The target is the endoribonuclease YbeY from Pseudomonadota.

Target sequence: MTISASNIEIQSVHRIPKSVSEDFIKDAILIAYNESRRVYDFDVSVNVRIVGIDEGTEINKEFKQKDAPTNVLAFVGDPDKENDLGIDAPSLGDIVVCYPVVEKESDELKKRVEYHFVNMIIHGFLHLMGYDHQDDQQEHEMNELTNKVLRSMMS

Starting binder sequence: MRYRPIPRLYELPDGESVLVDEVNLEELARGEPLTFKHRSRSGRLYRVRVYYDPETRRIRAEIEELR

This is the structural model for those sequences.
């Protein structure tokens, strides 16, 4: 496995569900990496930041030109290029989760917040791995992989 | 062949973040740092210097609070 827990950074600047530790989030990412169809032959890294409404709105405005928060943003890196340049532990990118949005969505969808929260993180991670929402086939593959990871962890 | 810059998020000392919309990996690897000023939502002003550190072989950010 070319990603390790030491290369997964979690920045929880907003509260998260009590039942979801940082180690749990890292394990979800490790499982998602192992289940993906893409494998790097060098060590990679990833950053996850959990934010509130104000920071989430600011980031979405700066990146997407939208004056509102969203549940998850993925800032896709270029690990192949970093590796070619000799950069150690090339970055897959950054995931930003706006927890209050996720919490509101879980209430609206009648889902457990810890399930929805981890679902959003896995979704963002798969974007960094090159999965795309733009066609139904790829969206289905992302959903199936996400469900597989969640079943593995929350059974 | 033109390299396309990527976005990158960096944490500030005050716990907020700054999104650097266009990080040019080739320029950084050549030793050409990206330097700019950023004012956080708390009102603190920072000088941010994104650079390649050849000793660790990693891209790093040096962040200095300004008066």
């Amino acid at each position: 496995m070319t990603i390790s827990a030491s290369n997964i950074e979690i920045q929880s600047v907003h509260r998260i569900p009590k039942s979801v530790s940082e180690d749990f989030i890292k394990d979800a990412i490790l499982i998602a990496y192992n289940e993906s169809r893409r494998v790097y032959d060098f060590d990679v890294s990833v950053n996850v930041r959990i934010v509130g409404i104000d920071e989430g709105t600011e980031i979405n405005k700066e990146f997407k030109q939208k004056d509102a928060p969203t549940n998850v943003l993925a800032f896709v890196g270029d690990p192949d290029k970093e590796n070619d340049l000799g950069i150690d532990a090339p970055s897959l990118g950054d995931i930003v989760v706006c927890y209050p949005v996720v919490e509101k969505e879980s209430d609206e969808l009648k889902k457990r917040v810890e399930y929805h929260f981890v679902n959003m993180i896995i979704h963002g991670f798969l974007h960094l791995m090159g999965y795309d929402h733009q066609d139904d086939q790829q969206e289905h593959e992302m959903n199936e992989l996400t469900n597989k990871v969640l079943r593995s962890m929350m059974s | 062949m033109r390299y396309r810059p990527i976005p990158r998020l960096y944490e500030l000392p005050d716990g907020e973040s700054v999104l650097v919309d266009e990080v040019n990996l080739e320029e950084l690897a050549r030793g050409e740092p990206l330097t700019f000023k950023h004012r956080s939502r708390s009102g603190r002003l920072y000088r941010v210097r994104v650079y390649y550190d050849p000793e660790t072989r990693r891209i790093r950010a040096e962040i200095e609070e300004l008066r």

All structures and outcomes described here are computed predictions, and none is a laboratory measurement.

## Step 1: A29→V

The binder's helix residue A29, which rests against the target's L85, becomes valine. The variant underperforms the starting design in silico, so that design remains the template. V29 keeps L85 and also reaches the target's I87. Extra hydrophobic contact would ordinarily help, so the contacts do not explain this result.

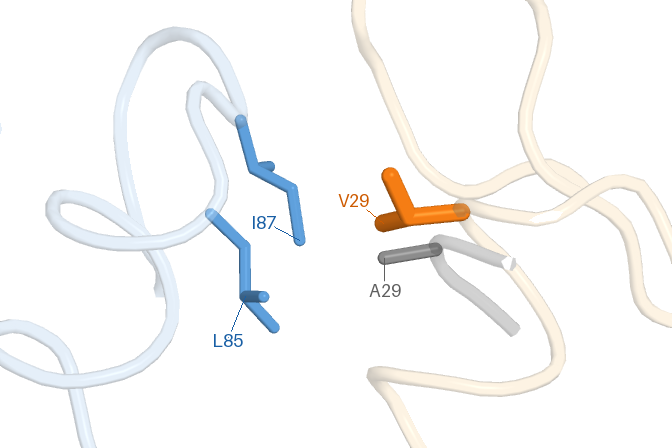
A29→V beside the target's L85 and I87, with the old side chain in gray, the new one in orange and target residues in blue. The close-ups each come from a single predicted structure, whose polar contacts are dashed; the description keeps to bonds found in a majority of the models.

## Step 2: R41→K

R41, in a binder loop, lies along the target's acidic helix residues D54, E55 and E58, forming a salt bridge with E58. With lysine here, the design is predicted to bind more weakly, and the edit is dropped. K41 only grazes D54 and E58. The charge is unchanged, which suggests that arginine's reach and broad guanidinium group matter on this patch.

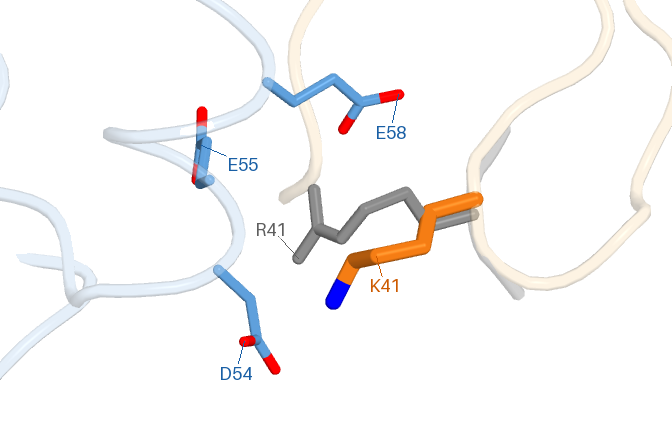
R41→K with the target's D54, E55 and E58.

## Step 3: L9→I, E16→R and L25→Y

The binder's strand residue L9 sits against the target's R49 and D94, with a backbone hydrogen bond to D94. E16, on the next strand, has a backbone hydrogen bond to the target's R49 and lies near the like-charged E58. Helix residue L25 touches the target's K81 and E82.

Together, the edits underperform the template by a wide margin in silico and are discarded. R16 gains a salt bridge with E58, and Y25 a hydrogen bond to E82, but both backbone hydrogen bonds disappear. I9 trades R49 for the target's F75, and the binder's A29 loses L85. The new polar contacts probably cannot make up for the disturbed fit, though no single edit can be blamed.

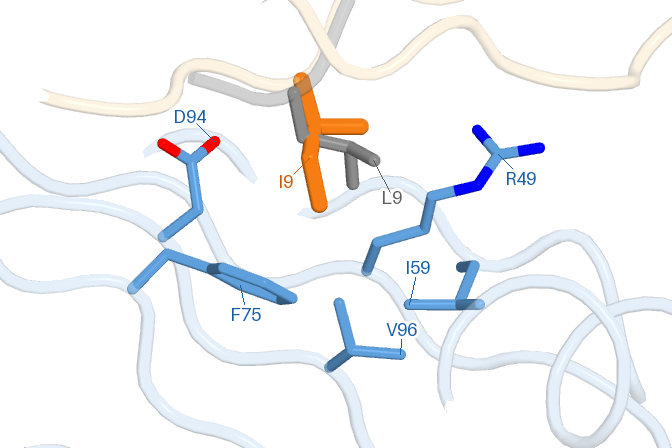
L9→I among the target's R49, I59, F75, D94 and V96.

## Step 4: P7→N

Asparagine replaces the binder's loop residue P7, whose ring leans on the target's F75. Predicted binding is weaker, so proline stays. N7 merely brushes the target's F63, F75 and D94, and the binder's Y3 loses touch with the target's K81. A rigid, nonpolar ring likely suits the aromatic surface better than a flexible, polar amide.

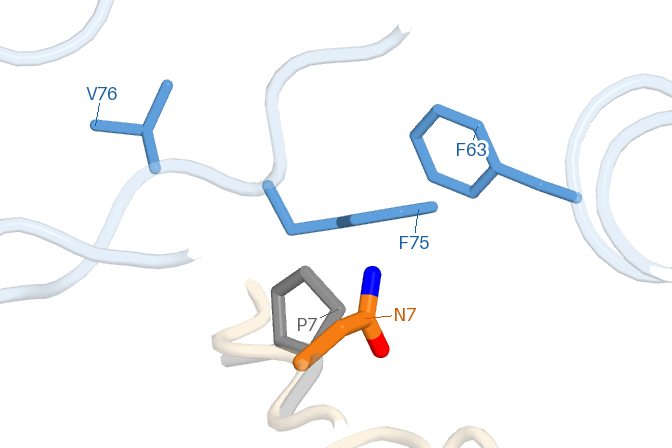
P7→N near the target's F63, F75 and V76.

## Step 5: L9→F, L19→E and E26→F

On the binder, L9 contacts the target's R49 and D94, strand residue L19 nestles against the target's F63 and F75, and helix residue E26 forms a salt bridge with the target's K81.

This combination is predicted to bind far more weakly and is set aside. It has no reliable modelled placement on the target, so its contacts are unknown. Crowding at position 9, a charge against aromatic rings at 19 and the loss of an acid at 26 are all plausible causes.

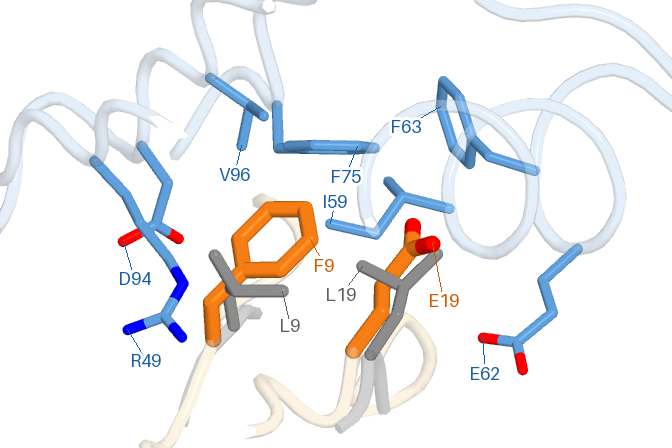
L9→F and L19→E, with the variant overlaid on the template's pose, near the target's R49, I59, E62, F63, F75, D94 and V96.

## Step 6: D21→K

The binder's loop residue D21, in only marginal contact with the target's F63, becomes lysine. The variant outperforms the template in silico and takes its place, carrying K21 forward. The lysine forms a hydrogen bond to the backbone of the target's E62. That bond is a likely source of the gain, along with swapping a negative charge for a positive one beside an acidic helix.

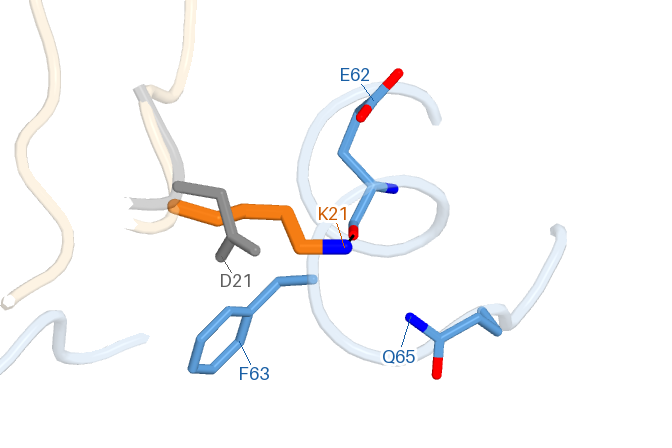
D21→K with the target's E62, F63 and Q65.

## Step 7: E11→T, A29→W and R41→Q

The binder's strand residue E11 forms a salt bridge with the target's R49, touches its Q11 and sits near its like-charged E9. A29 meets the target's L85, and R41 covers the target's D54, E55 and E58.

In silico the triple edit underperforms, leaving the template unchanged. T11 hydrogen-bonds to Q11, W29 adds a hydrogen bond to the L85 backbone, and the binder's Y3 and I6 pick up the target's D78. However, Q41 touches only E58, and the salt bridges from positions 11 and 41 are gone. Their loss may outweigh the gains, consistent with the cost of replacing R41 in step 2.

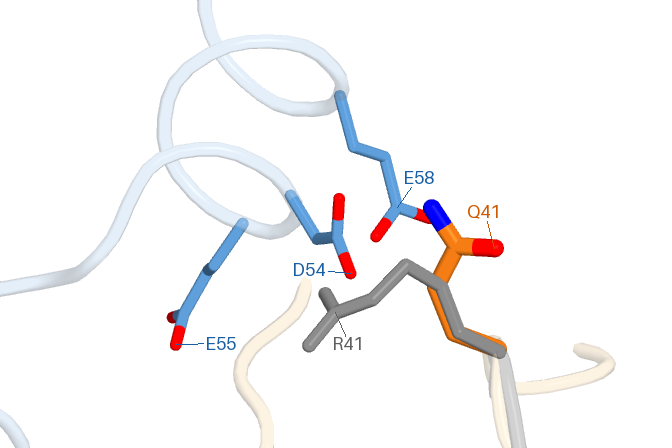
R41→Q beside the target's D54, E55 and E58.

## Step 8: S17→E, A29→L and T56→I

The binder's strand residue S17 lies against the target's R49 and hydrogen-bonds to its E55. A29 touches the target's L85, while loop residue T56 skims the target's D88.

Predicted binding is much weaker, and none of these edits is kept. The variant's position on the target is too uncertain to assign contacts. One suspect is E17, which would put a longer, negative side chain next to E55, but its effect cannot be separated from the others.

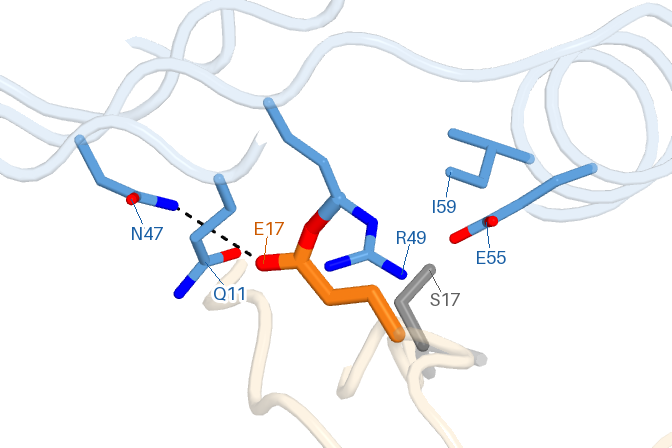
S17→E among the target's Q11, N47, R49, E55 and I59.

## Step 9: T35→V

T35 lies on the binder's third strand and has no lasting contact with the target. Valine here performs on a par with the template in silico and is not adopted. V35 also stays clear of the target, so exchanging a hydroxyl for a methyl group probably leaves the interface undisturbed.

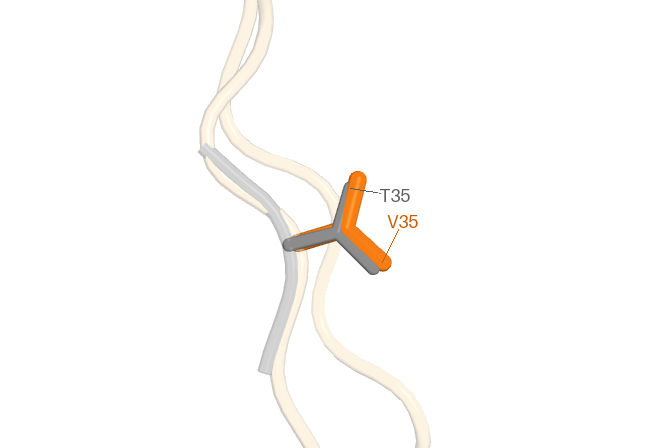
T35→V, with no target residue close enough to be drawn.

## Step 10: A29→V

The binder's A29, next to the target's L85, again becomes valine, now on the template containing K21. Predicted binding is about the same, and alanine is retained. V29 touches the target's L85 and I87 as in step 1, and the binder's E26 now reaches L85 too. The effect of this edit may depend on its background, but in neither case does the added contact bring a benefit.

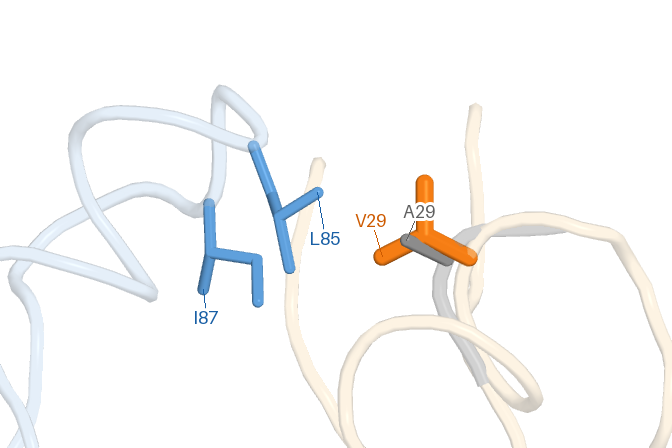
A29→V on the K21 template, with the target's L85 and I87.

## Step 11: I6→V, Y10→F and E16→G

The binder's loop residue I6 rests on the target's G77, while strand residue Y10 makes no persistent target contact. E16 hydrogen-bonds through its backbone to the target's R49, with its side chain near the target's acidic E58.

The resulting design is predicted to bind more tightly and becomes the template, keeping all three edits. V6 still meets G77, and F10 remains off the interface. G16 preserves the backbone bond while removing the like-charge pairing. Elsewhere, the binder's K21 settles against the target's E62, and E26 against the target's L85. Relief of repulsion is a reasonable explanation, but no edit is tested alone, so the credit belongs to the group.

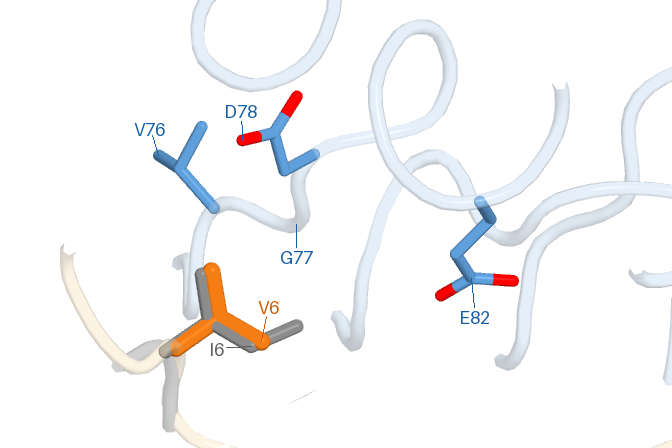
I6→V near the target's V76, G77, D78 and E82.

## Step 12: G15→D

G15, on the binder's second strand, makes a backbone hydrogen bond to the target's R49. The aspartate variant underperforms in silico, and glycine stays. D15 holds no stable target contact. The binder's L9 loses R49 and its backbone bond to the target's D94, and V6 leaves the target's G77, although Y3 and L9 find new partners in D78 and F75. Glycine may permit a backbone shape that keeps these strands seated.

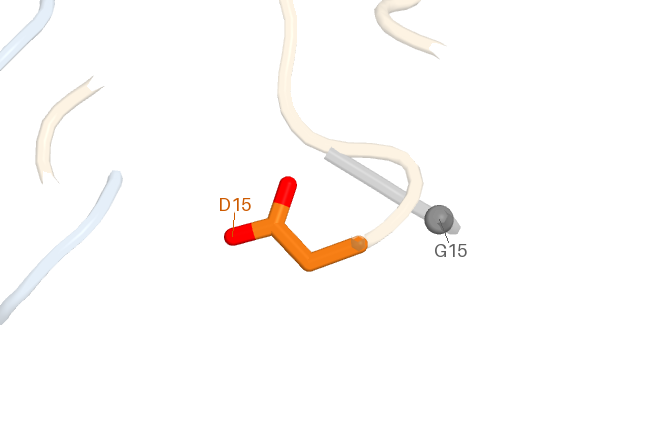
G15→D, with no target residue near enough to appear.

## Step 13: L19→W

Tryptophan replaces the binder's L19, which sits against the target's F63 and F75. The design is predicted to bind far more weakly, so the template keeps leucine. W19 touches the same phenylalanines, and the contacts alone do not account for so large a drop. The indole ring may be too bulky to fit comfortably.

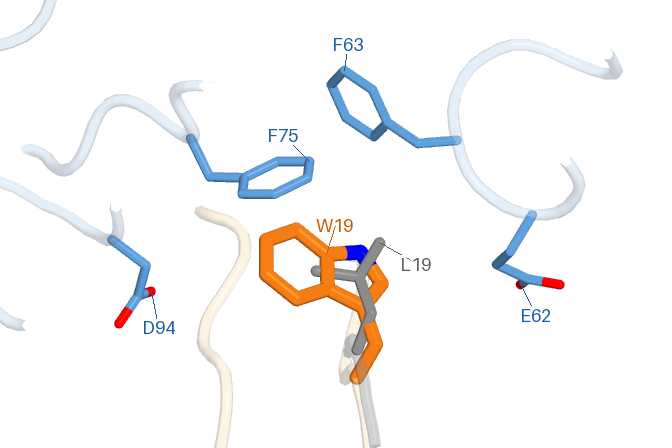
L19→W with the target's E62, F63, F75 and D94.

## Step 14: F36→L

F36, on the binder's third strand, does not regularly touch the target. Changing it to leucine leaves predicted binding essentially level, and the template stands. L36 is likewise away from the interface. The binder's K21 no longer lies snugly against the target's E62, apparently at little cost.

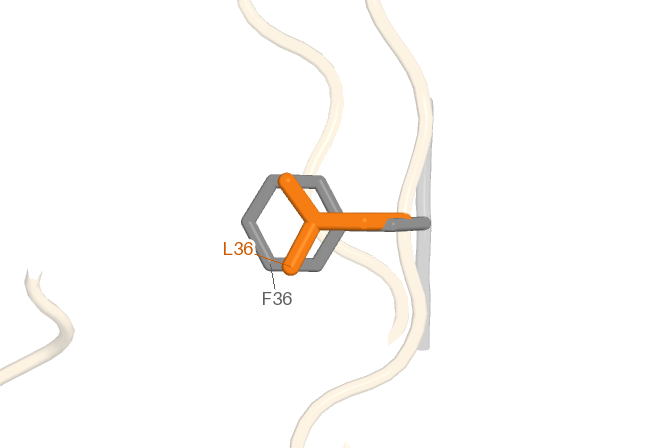
F36→L, with no target residue within drawing range.

## Step 15: L34→K

The binder's L34, on the same strand and also without a stable target contact, becomes lysine. The variant roughly matches the template in silico and is not carried forward. K34 finds no partner on the target, which suggests that positive charge needs suitable placement to help.

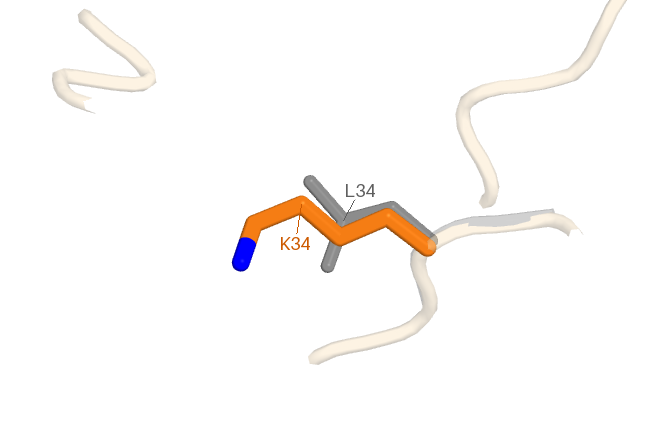
L34→K, with no target residue close enough to be shown.

## Step 16: R8→E, L9→A and L25→I

The binder's strand residue R8 forms a salt bridge with the target's E82. L9 engages the target's R49 and D94, and L25 lies against the target's K81 and E82.

The variant falls far below the template in silico and is rejected. No dependable bound arrangement emerges. E8 would set like charges face to face and A9 would remove most of a contacting side chain, but the contribution of each edit remains unknown.

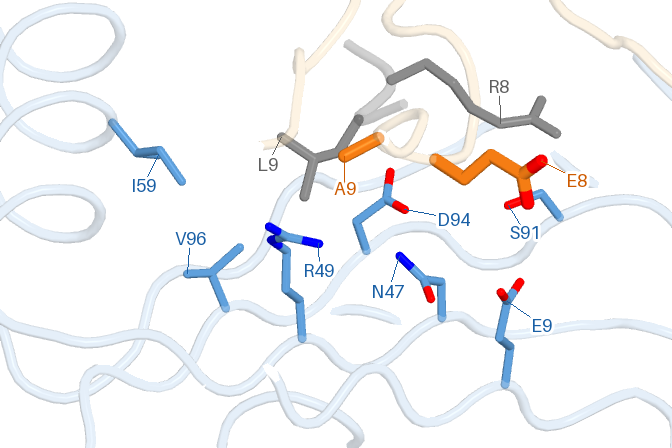
L9→A and R8→E, with the variant overlaid on the template's pose, near the target's E9, N47, R49, I59, S91, D94 and V96.

## Step 17: K37→E

This edit reverses the charge of K37, a residue on the binder's third strand with no sustained target contact. Predicted binding hardly changes, so lysine remains. E37 does not engage the target either, which probably explains why the reversal is tolerated.

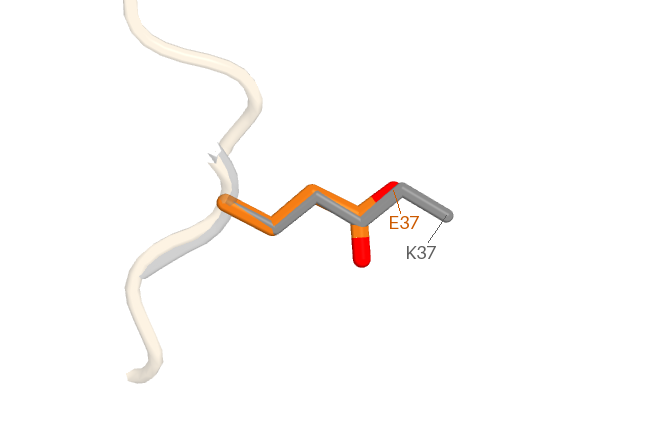
K37→E, with no target residue near enough to be drawn.

## What the predictions favor

The best design overall is the template from step 11, carrying I6→V, Y10→F, E16→G and D21→K. It outperforms the starting design in silico, and its interface is predicted with confidence.

Final binder sequence: MRYRPVPRLFELPDGGSVLVKEVNLEELARGEPLTFKHRSRSGRLYRVRVYYDPETRRIRAEIEELR

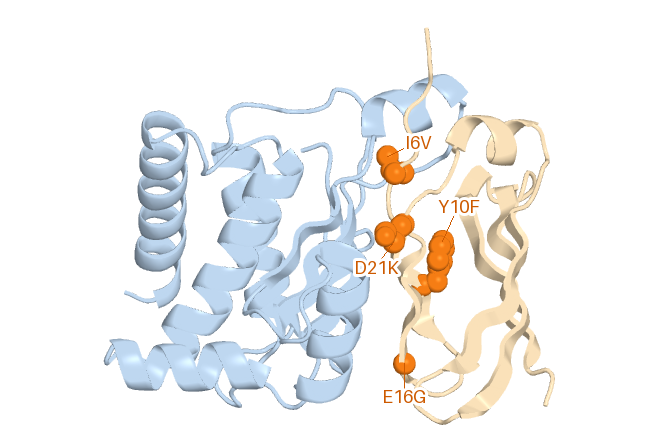
The whole final complex, with the target in pale blue, the binder in pale orange and side chains that differ from the start as orange spheres.

The predictions favor a binder that preserves the backbone hydrogen bonds from its L9 to the target's D94, and from G15 and G16 to the target's R49. The binder's E11 and S17 also surround R49. Compact nonpolar side chains, P7 and L19, suit the target's F63 and F75 patch.

Along the target's acidic helix, the models prefer arginine at binder position 41, now bridging to D54, and lysine at 21, beside the E62 backbone. The best design also has no acid at 16. Further salt bridges link the binder's R8 to the target's E82, E26 to K81, and R57 and R58 to D88. The binder's A29 meets the target's L85, while Y52 and I59 cover the target's I87. The residues contacting I87 and D88 in this design, namely 52 and 57 to 59, are never edited, so their preferences are untested.

The predictions argue against tryptophan at binder position 19, asparagine at 7, aspartate at 15 and lysine at 41. Replacing L9 or L25, or putting an acid at 8, 17 or 19, also looks risky, though that evidence comes only from combined edits. Extra bulk at 29 shows no advantage, and the edits at 34 to 37, away from the interface, leave predicted binding about the same.